Mutating a nanobody against a CipC-like protein

The target is the CipC-like antibiotic response protein of Cytospora: MVFGFGESKDARDQVYDGQPHEGHTSHELIGSAAGFEAVRLWEKKQREEGKPVEHSTAKELIAAAAGFEVDKLIETKGLDFVDREKAKHQAKRQAEELYNQQYGEREQFHPDHEGPREFQGY

The starting nanobody binder, numbered sequentially, is: QVQLVESGGGLAQAGGSLRLSCAASGRTSSIFGMAWFRQPPGKEREFVAAGKWRGDSTYYADSVKGRFTISRDNAKNTVYLQMNSLKPEDTAVYYCAAFVRISSTSDILNNYWGQGTQVTVSS

Structure prediction before any mutation:
């Protein structure tokens, strides 16, 4: 299951700003939150310092970052009960889908291209 | 602010082994994780393996699972890719990338690539 920007933003805010509990936390929720955050952080950096990036390179980097973001969440929020491998798989899928939704019709990622409204406010 | 230098590439026979190294220098305390990518001739860059700089979390592309192992020596600021059971399709330029923390909120971004090292596997 892969969310759009609004739903994945909600997942991100629930997980990062809340206190996840075993009865309300799944690998899909953690993965979707991590995926959103990975894209948000990646493009923030690219807009500050970056150059145009081919889609395949951008997506592979973002997918790797999403996996690391899951690790961070599990470690910092005490989520050892979450299936780490499934969460990472979900995070990579979620991140790639969000990237494609925003930038997939373009020739490549460019720091000057308009970003998602949902990334504002952080 | 982080510099990455790959080494260990070269010519190998099918079924053989190579070990790649990626030495990091500069602000290495900011590194959260390292990854290996490769670019086969005439193809786009693709993910190979990733590992946390601290801790034991690793992740591999399906095409290399069971054959390649990522590891690290934090005292030397170096990550390794042990490549066993090499196949001709493993021929590529291999790149390492560093994923660094940018802020006190533990943001993780990719900012740094190495120059690449050529691996050629003959039939």
């Amino acid at each position: 299951m892969v969310f759009g920007f609004g739903e994945s933003k909600d997942a991100r805010d629930q997980v990062y700003d809340g206190q996840p509990h075993e009865g309300h936390t799944s690998h899909e929720l953690i993965g979707s939150a991590a995926g959103f955050e990975a894209v948000r952080l990646w493009e923030k950096k690219q807009r500050e310092e970056g150059k145009p990036v081919e889609h395949s390179t951008a997506k592979e980097l973002i997918a790797a970052a999403a996996g690391f973001e899951v690790d961070k969440l599990i470690e910092t929020k005490g989520l050892d009960f979450v299936d780490r491998e499934k969460a990472k798989h979900q995070a990579k899928r979620q991140a790639e889908e969000l990237y494609n939704q925003q930038y997939g019709e373009r020739e490549q990622f460019h720091p000057d291209h308009e970003g998602p409204r949902e990334f504002q406010g952080y | 602010q982080v510099q990455l230098v790959e080494s260990g590439g070269g010519l190998a026979q099918a079924g053989g082994s190579l070990r790649l190294s990626c030495a990091a220098s500069g602000r290495t305390s900011s590194i959260f994780g390292m990854a290996w990518f490769r670019q086969p001739p005439g193809k786009e860059r693709e993910f190979v393996a990733a590992g946390k700089w601290r801790g034991d979390s690793t992740y591999y592309a399906d095409s290399v699972k069971g054959r390649f192992t990522i590891s690290r020596d934090n005292a030397k600021n170096t990550v390794y890719l042990q490549m066993n059971s090499l196949k001709p399709e493993d021929t590529a330029v291999y790149y390492c990338a560093a994923f660094v923390r940018i802020s006190s909120t533990s943001d993780i971004l990719n900012n740094y690539w190495g120059q690449g090292t050529q691996v050629t596997v003959s039939s």

All structures and effects described here are a model's predictions, plausible but untested by experiment.

Binder Ile102, in CDR3, only grazes target Lys45. What does I102P do to the starting design?

Prediction: The variant scores below the start, which remains the incumbent. No reliable pose emerges. So faint a contact hardly explains this; proline may restrict the backbone unfavorably here.

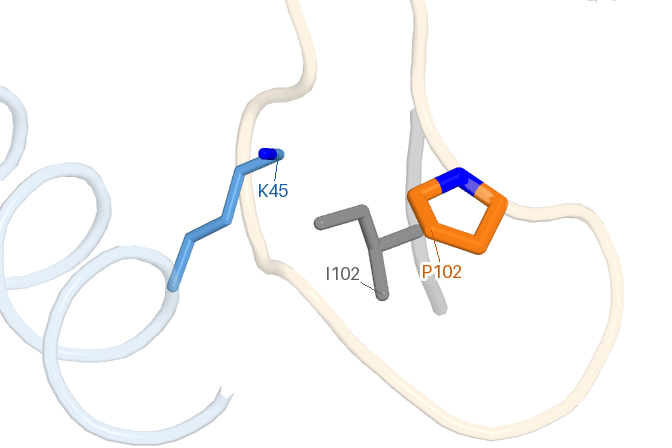
I102P near target Lys45, with the old side chain gray, the new one orange and target residues blue. Only one of the repeated predictions is pictured each time, with dashes for its possible hydrogen bonds; the text goes by what most predictions agree on, which may be fewer bonds.

In CDR2, binder Tyr59 lies against target Glu85 and Lys92, while Arg101 in CDR3 has no steady partner. How does Y59L+R101P fare?

Prediction: It brings a large predicted gain and becomes the incumbent. Leu59 rests against target Lys88 and Lys92, and Pro101 makes no lasting contact. Binder Phe32 gains target Lys72, and binder Arg45 forms a salt bridge with target Glu60, while binder Lys52 and Leu109 leave target Phe68 and Leu41, respectively. Leucine may suit the lysines' hydrocarbon stems, or proline may brace CDR3; their shares cannot be separated.

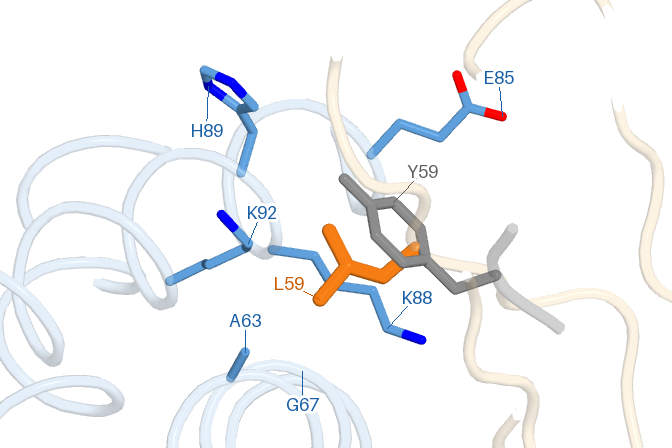
Y59L with target Glu85, Lys88, His89 and Lys92.

Binder Gly33, in CDR1, brushes target Phe68, and Leu59 meets target Lys88 and Lys92. What follows from G33A+L59Y?

Prediction: It scores far below the incumbent and cannot be placed with confidence. The added methyl may crowd target Phe68, or restoring tyrosine may undo part of the earlier gain.

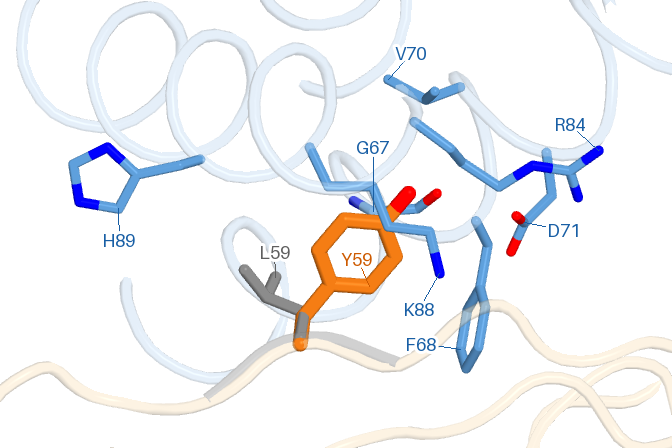
L59Y laid onto the earlier design's pose, near target Asp71, Arg84 and Lys88.

Binder Lys52, in CDR2, touches target Asp71 and forms a salt bridge with Glu75, though it sits near the target's positive Arg84. With Gly33 beside target Phe68, what does G33L+K52N do?

Prediction: The variant is predicted to bind much more weakly, with no dependable pose. Asparagine cannot supply the salt bridge, and leucine may not fit where glycine did.

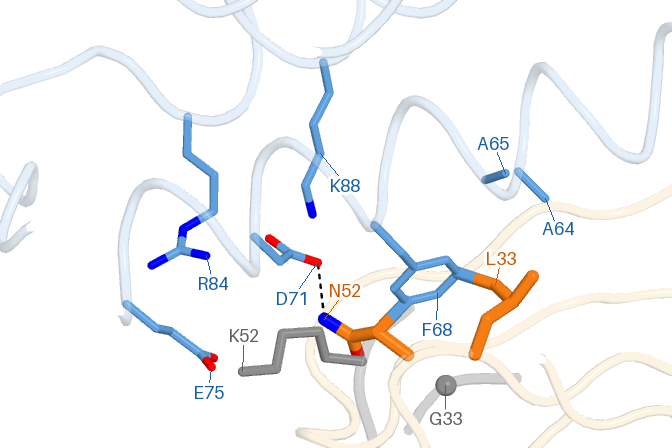
K52N and G33L with target Phe68, Asp71, Glu75 and Arg84.

Binder Ser57, in CDR2, hydrogen-bonds to target Asp71 and Lys88. How does S57R compare?

Prediction: This is a large predicted loss, and the pose is uncertain. Serine's small hydroxyl can both donate and accept hydrogen bonds; arginine is probably too bulky, and brings positive charge near target Lys88 and Arg84.

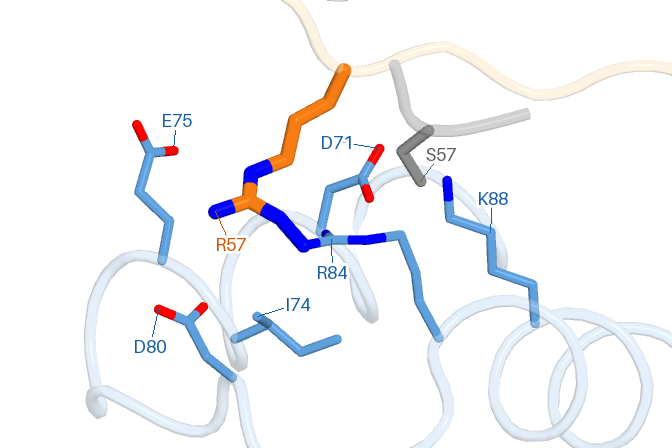
S57R with target Asp71, Arg84 and Lys88.

In CDR3, binder Asp107 touches target Leu41, hydrogen-bonds through the backbone to Lys72 and lies near the like-charged Glu37. Binder Asn111 contacts target Leu61. What comes of D107S+N111K?

Prediction: The pair is predicted to destabilize the complex greatly, leaving no trustworthy pose. Any relief from repulsion may be outweighed by lost packing, or by placing a charge against the target's hydrophobic Leu61.

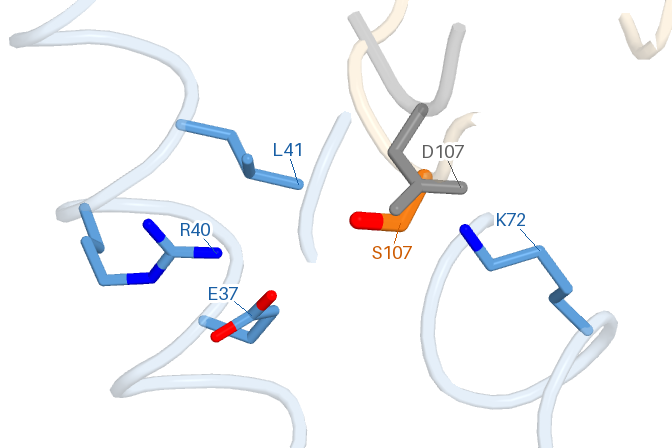
D107S with target Glu37, Arg40, Leu41 and Lys72.

Binder Gly51 in CDR2 skims target Phe68, and Leu109 in CDR3 leans on the same ring. What is the effect of G51S+L109V?

Prediction: It scores well below the incumbent, and its placement is unresolved. Valine may be too short to reach the ring, or serine may crowd a spot suited to glycine.

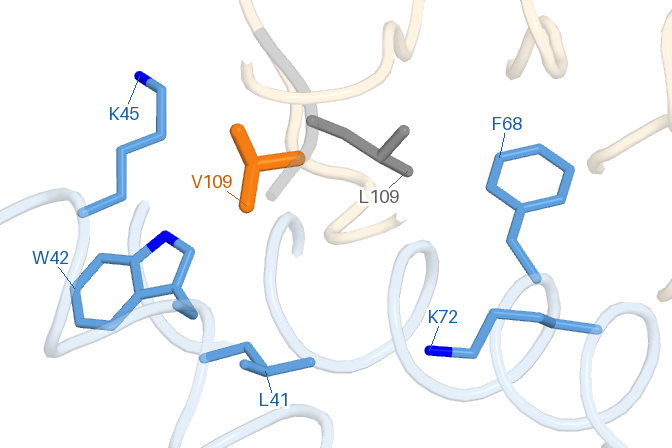
L109V with target Leu41, Lys45, Phe68 and Lys72.

Binder Lys52 pairs with target Glu75, and Phe99 in CDR3 covers target Leu61, Ala64 and Phe68. How does K52R+F99D turn out?

Prediction: It is predicted to diminish binding sharply, without a convincing pose. Aspartate is a poor chemical match for that hydrophobic helix face, though the larger arginine could also contribute.

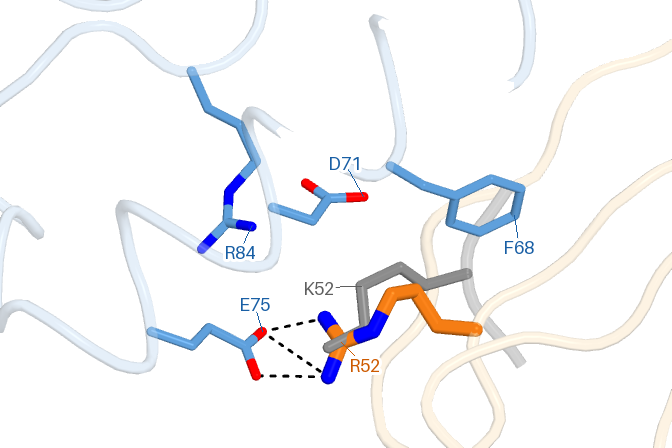
K52R with target Phe68, Asp71, Glu75 and Arg84.

Binder Phe99 covers that same patch, and Asp107 contacts target Leu41 and Lys72. What about F99W+D107T?

Prediction: The variant scores far below the incumbent. Trp99 keeps phenylalanine's partners. Thr107 keeps the backbone hydrogen bond to target Lys72 but loses Leu41, and binder Phe47 parts from target Ala63. These modest changes do not fully explain so large a drop.

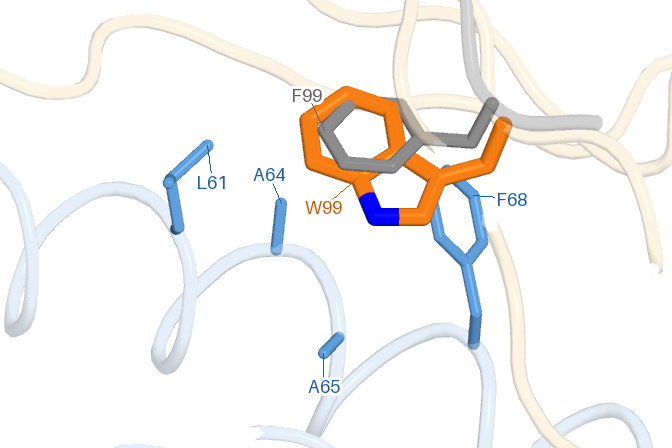
F99W with target Leu61, Ala64, Ala65 and Phe68.

Binder Phe32, in CDR1, nestles against target Phe68, Asp71 and Lys72, and Leu59 against target Lys88 and Lys92. What does F32N+L59W do?

Prediction: A steep predicted loss follows, and no pose is well supported. Asparagine probably cannot replace the ring's broad contact, and tryptophan may be too large beside the lysines.

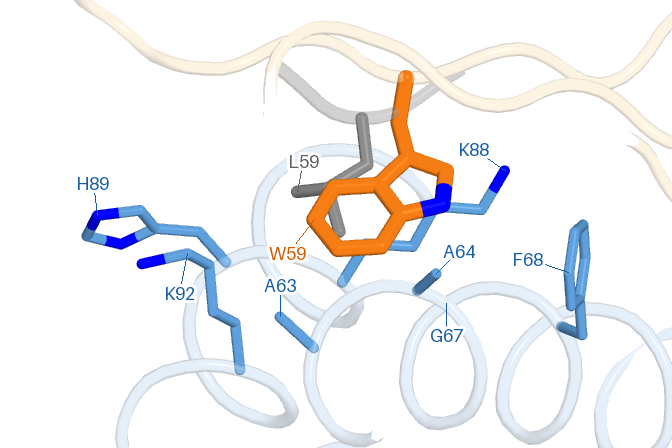
L59W with target Gly67, Phe68, Lys88 and Lys92.

Binder Leu109 rests on target Phe68. How does L109F compare with the incumbent?

Prediction: It is predicted to bind more tightly and is carried forward. Phe109 contacts target Ala65 as well as Phe68, and makes a backbone hydrogen bond to Lys45. Binder Asn110 also gains a hydrogen bond to target Lys45, and binder Asp107 gains a salt bridge with target Lys72, despite nearing the negative Glu69. The larger ring likely fills the hydrophobic surface better and settles the surrounding loop.

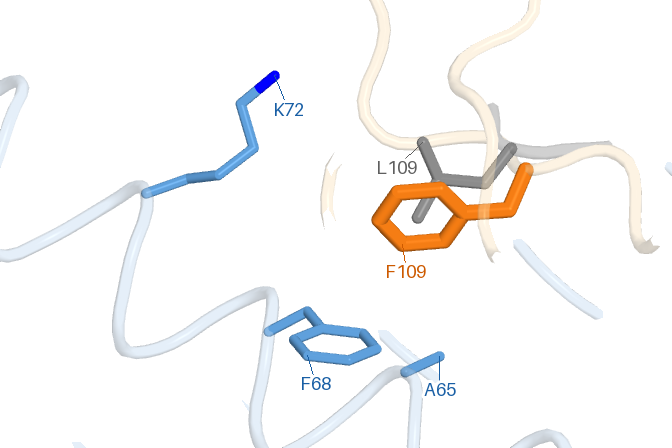
L109F with target Ala65, Phe68 and Lys72.

In CDR2, binder Ala50 touches target Phe68, and Ser57 hydrogen-bonds to target Asp71 and Lys88. What happens with A50S+S57N?

Prediction: The variant scores below the incumbent. Ser50 still meets target Phe68. Asn57 touches target Asp71 and hydrogen-bonds to Arg84, but loses serine's bonds. Binder Thr58 gains a backbone hydrogen bond to target Lys88, while binder Phe32 and Phe47 lose target Asp71 and Ala63, respectively. The new bonds apparently do not compensate, and a hydroxyl may suit the target's ring less well than a methyl.

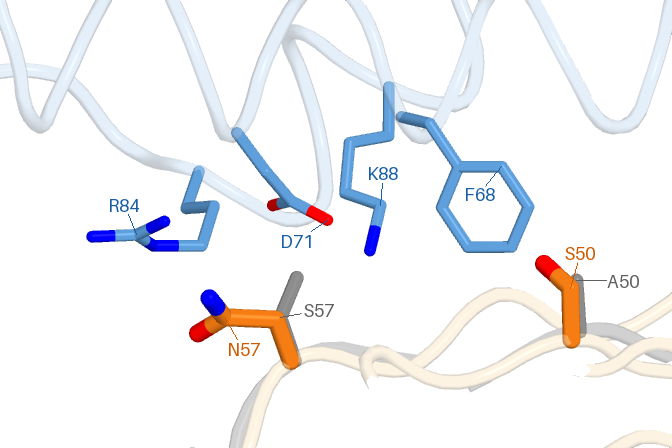
S57N and A50S with target Phe68, Asp71, Arg84 and Lys88.

In CDR3, binder Ser104 has no stable target contact, and Asn111 now only brushes target Leu61. How does S104P+N111Q fare?

Prediction: The pair is predicted to boost binding and becomes the incumbent. Gln111 lies against target Leu61, which binder Phe99 gives up, and binder Glu44 comes near the like-charged target Glu54. Pro104 has no steady partner. Glutamine's reach or proline's stiffening of the loop could be responsible; neither is tested alone.

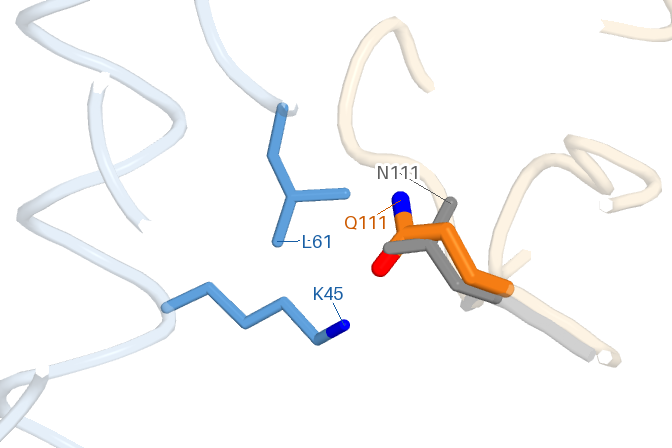
N111Q with target Lys45 and Leu61.

Binder Leu59 sits against target Lys88 and Lys92, and Phe99 against target Ala64 and Phe68. What results from L59D+F99I?

Prediction: Binding is predicted to be far weaker, with the pose in doubt. Aspartate complements the lysines' charge but may sacrifice packing along their stems, and isoleucine lacks phenylalanine's flat aromatic face.

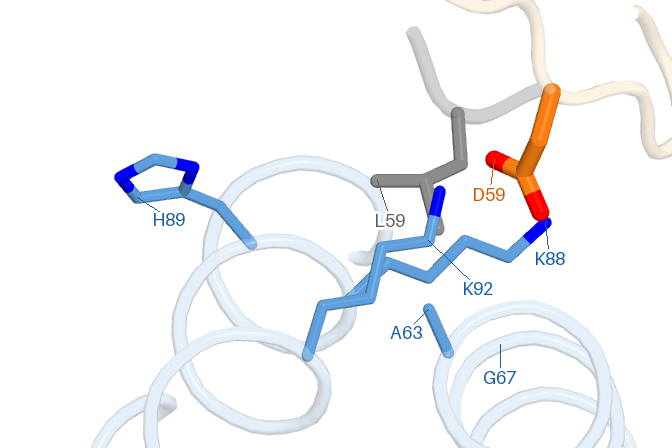
L59D with target Lys88, His89 and Lys92.

In CDR2, binder Gly51 and Thr58 lightly touch target Phe68 and Lys88, respectively. What does G51W+T58Q do?

Prediction: It scores far lower and yields no credible pose. Tryptophan in place of glycine could distort CDR2, although glutamine's part is unknown.

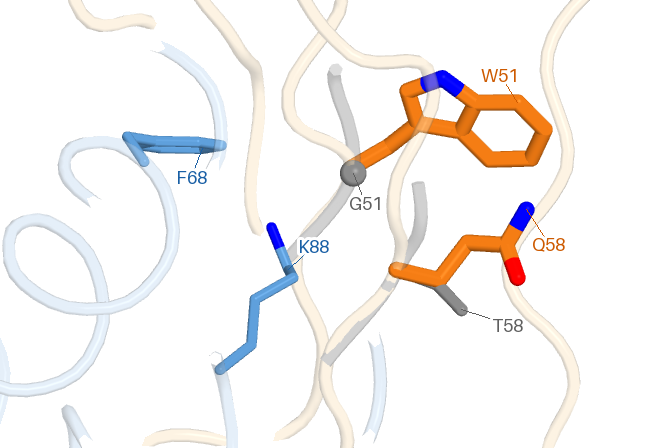
G51W and T58Q laid onto the earlier design's pose, with target Phe68 and Lys88.

Binder Lys52 bridges to target Glu75, and Ser57 bonds to target Asp71 and Lys88. How does K52R+S57F compare?

Prediction: The complex is predicted to be strongly destabilized, its arrangement unclear. Phenylalanine cannot make serine's side-chain hydrogen bonds, and arginine may fit poorly near target Arg84.

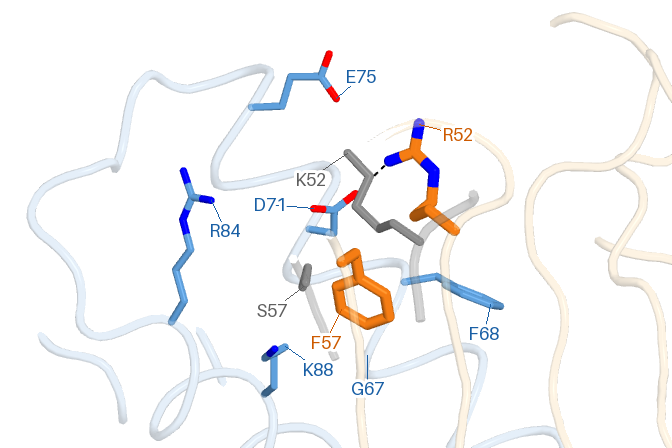
S57F and K52R with target Asp71, Glu75, Arg84 and Lys88.

Binder Gly33 just reaches target Phe68. What is the effect of G33S?

Prediction: This mutation alone causes a large predicted loss, with no reliable placement. Together with the alanine and leucine variants, it suggests that the position lacks room for a side chain or needs glycine's backbone freedom.

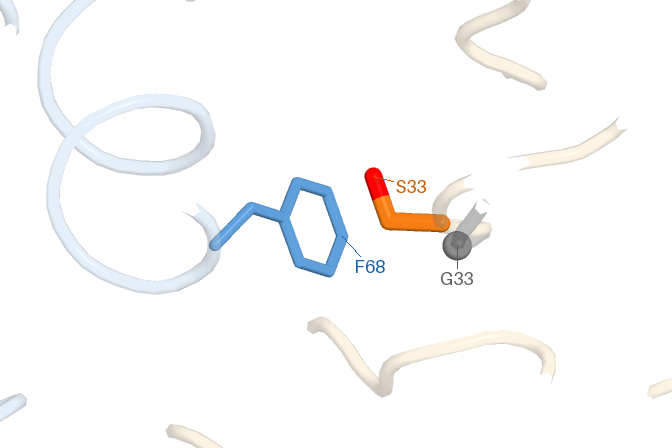
G33S laid onto the earlier design's pose, beside target Phe68.

Binder Phe32 contacts target Phe68, Asp71 and Lys72, and Ala50 adjoins target Phe68. What comes of F32L+A50I?

Prediction: It scores far below the incumbent, and no pose can be trusted. Both replacements are hydrophobic, so shape may be the issue: leucine covers less surface, and isoleucine may crowd the target's ring.

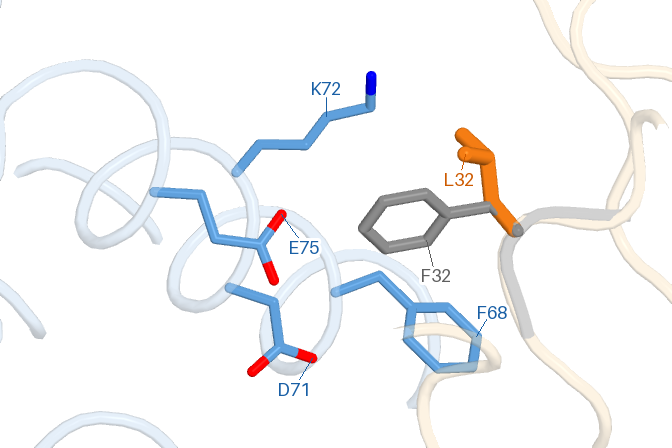
F32L laid onto the earlier design's pose, with target Phe68, Asp71, Lys72 and Glu75.

The best design overall carries Y59L+R101P+S104P+L109F+N111Q. It scores far above the start, and its interface is modelled with confidence.

Its sequence is: QVQLVESGGGLAQAGGSLRLSCAASGRTSSIFGMAWFRQPPGKEREFVAAGKWRGDSTLYADSVKGRFTISRDNAKNTVYLQMNSLKPEDTAVYYCAAFVPISPTSDIFNQYWGQGTQVTVSS

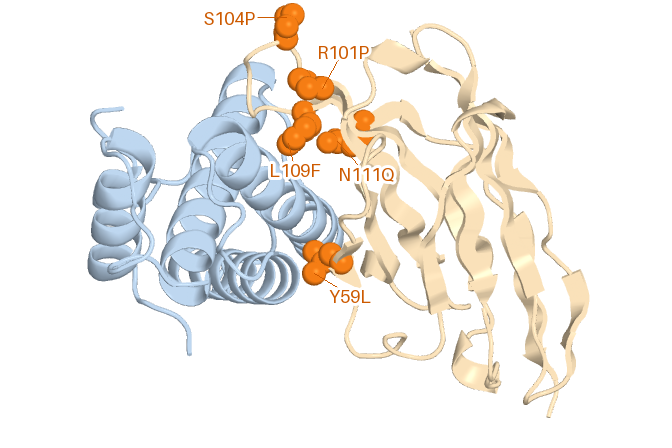
The final complex, with the target pale blue, the binder pale orange and side chains differing from the start as orange spheres.

The predictions favor a binder that surrounds the target's helical Phe68 with phenylalanines at binder positions 32, 99 and 109, leaving room with Gly33, Ala50 and Gly51. The clearest single-mutation evidence supports Phe109, Gly33 and Ser57; most other preferences are inferred from paired changes.

Around that core, they favor binder Ser57 hydrogen-bonding to target Asp71 and Lys88, binder Lys52 pairing with target Glu75, and binder Asp107 with target Lys72. Binder Leu59 suits the stems of target Lys88 and Lys92, and binder Gln111 reaches target Leu61. The framework contributes too, with binder Phe37, Arg45 and Phe47 meeting target Glu60.

The predictions disfavor enlarging the binder's small residues at 33, 50, 51 and 57, replacing Lys52 or the aromatic rings, and putting charge against hydrophobic surface. Proline in CDR3 depends on position: it accompanies predicted gains at 101 and 104, but brings a predicted loss at 102.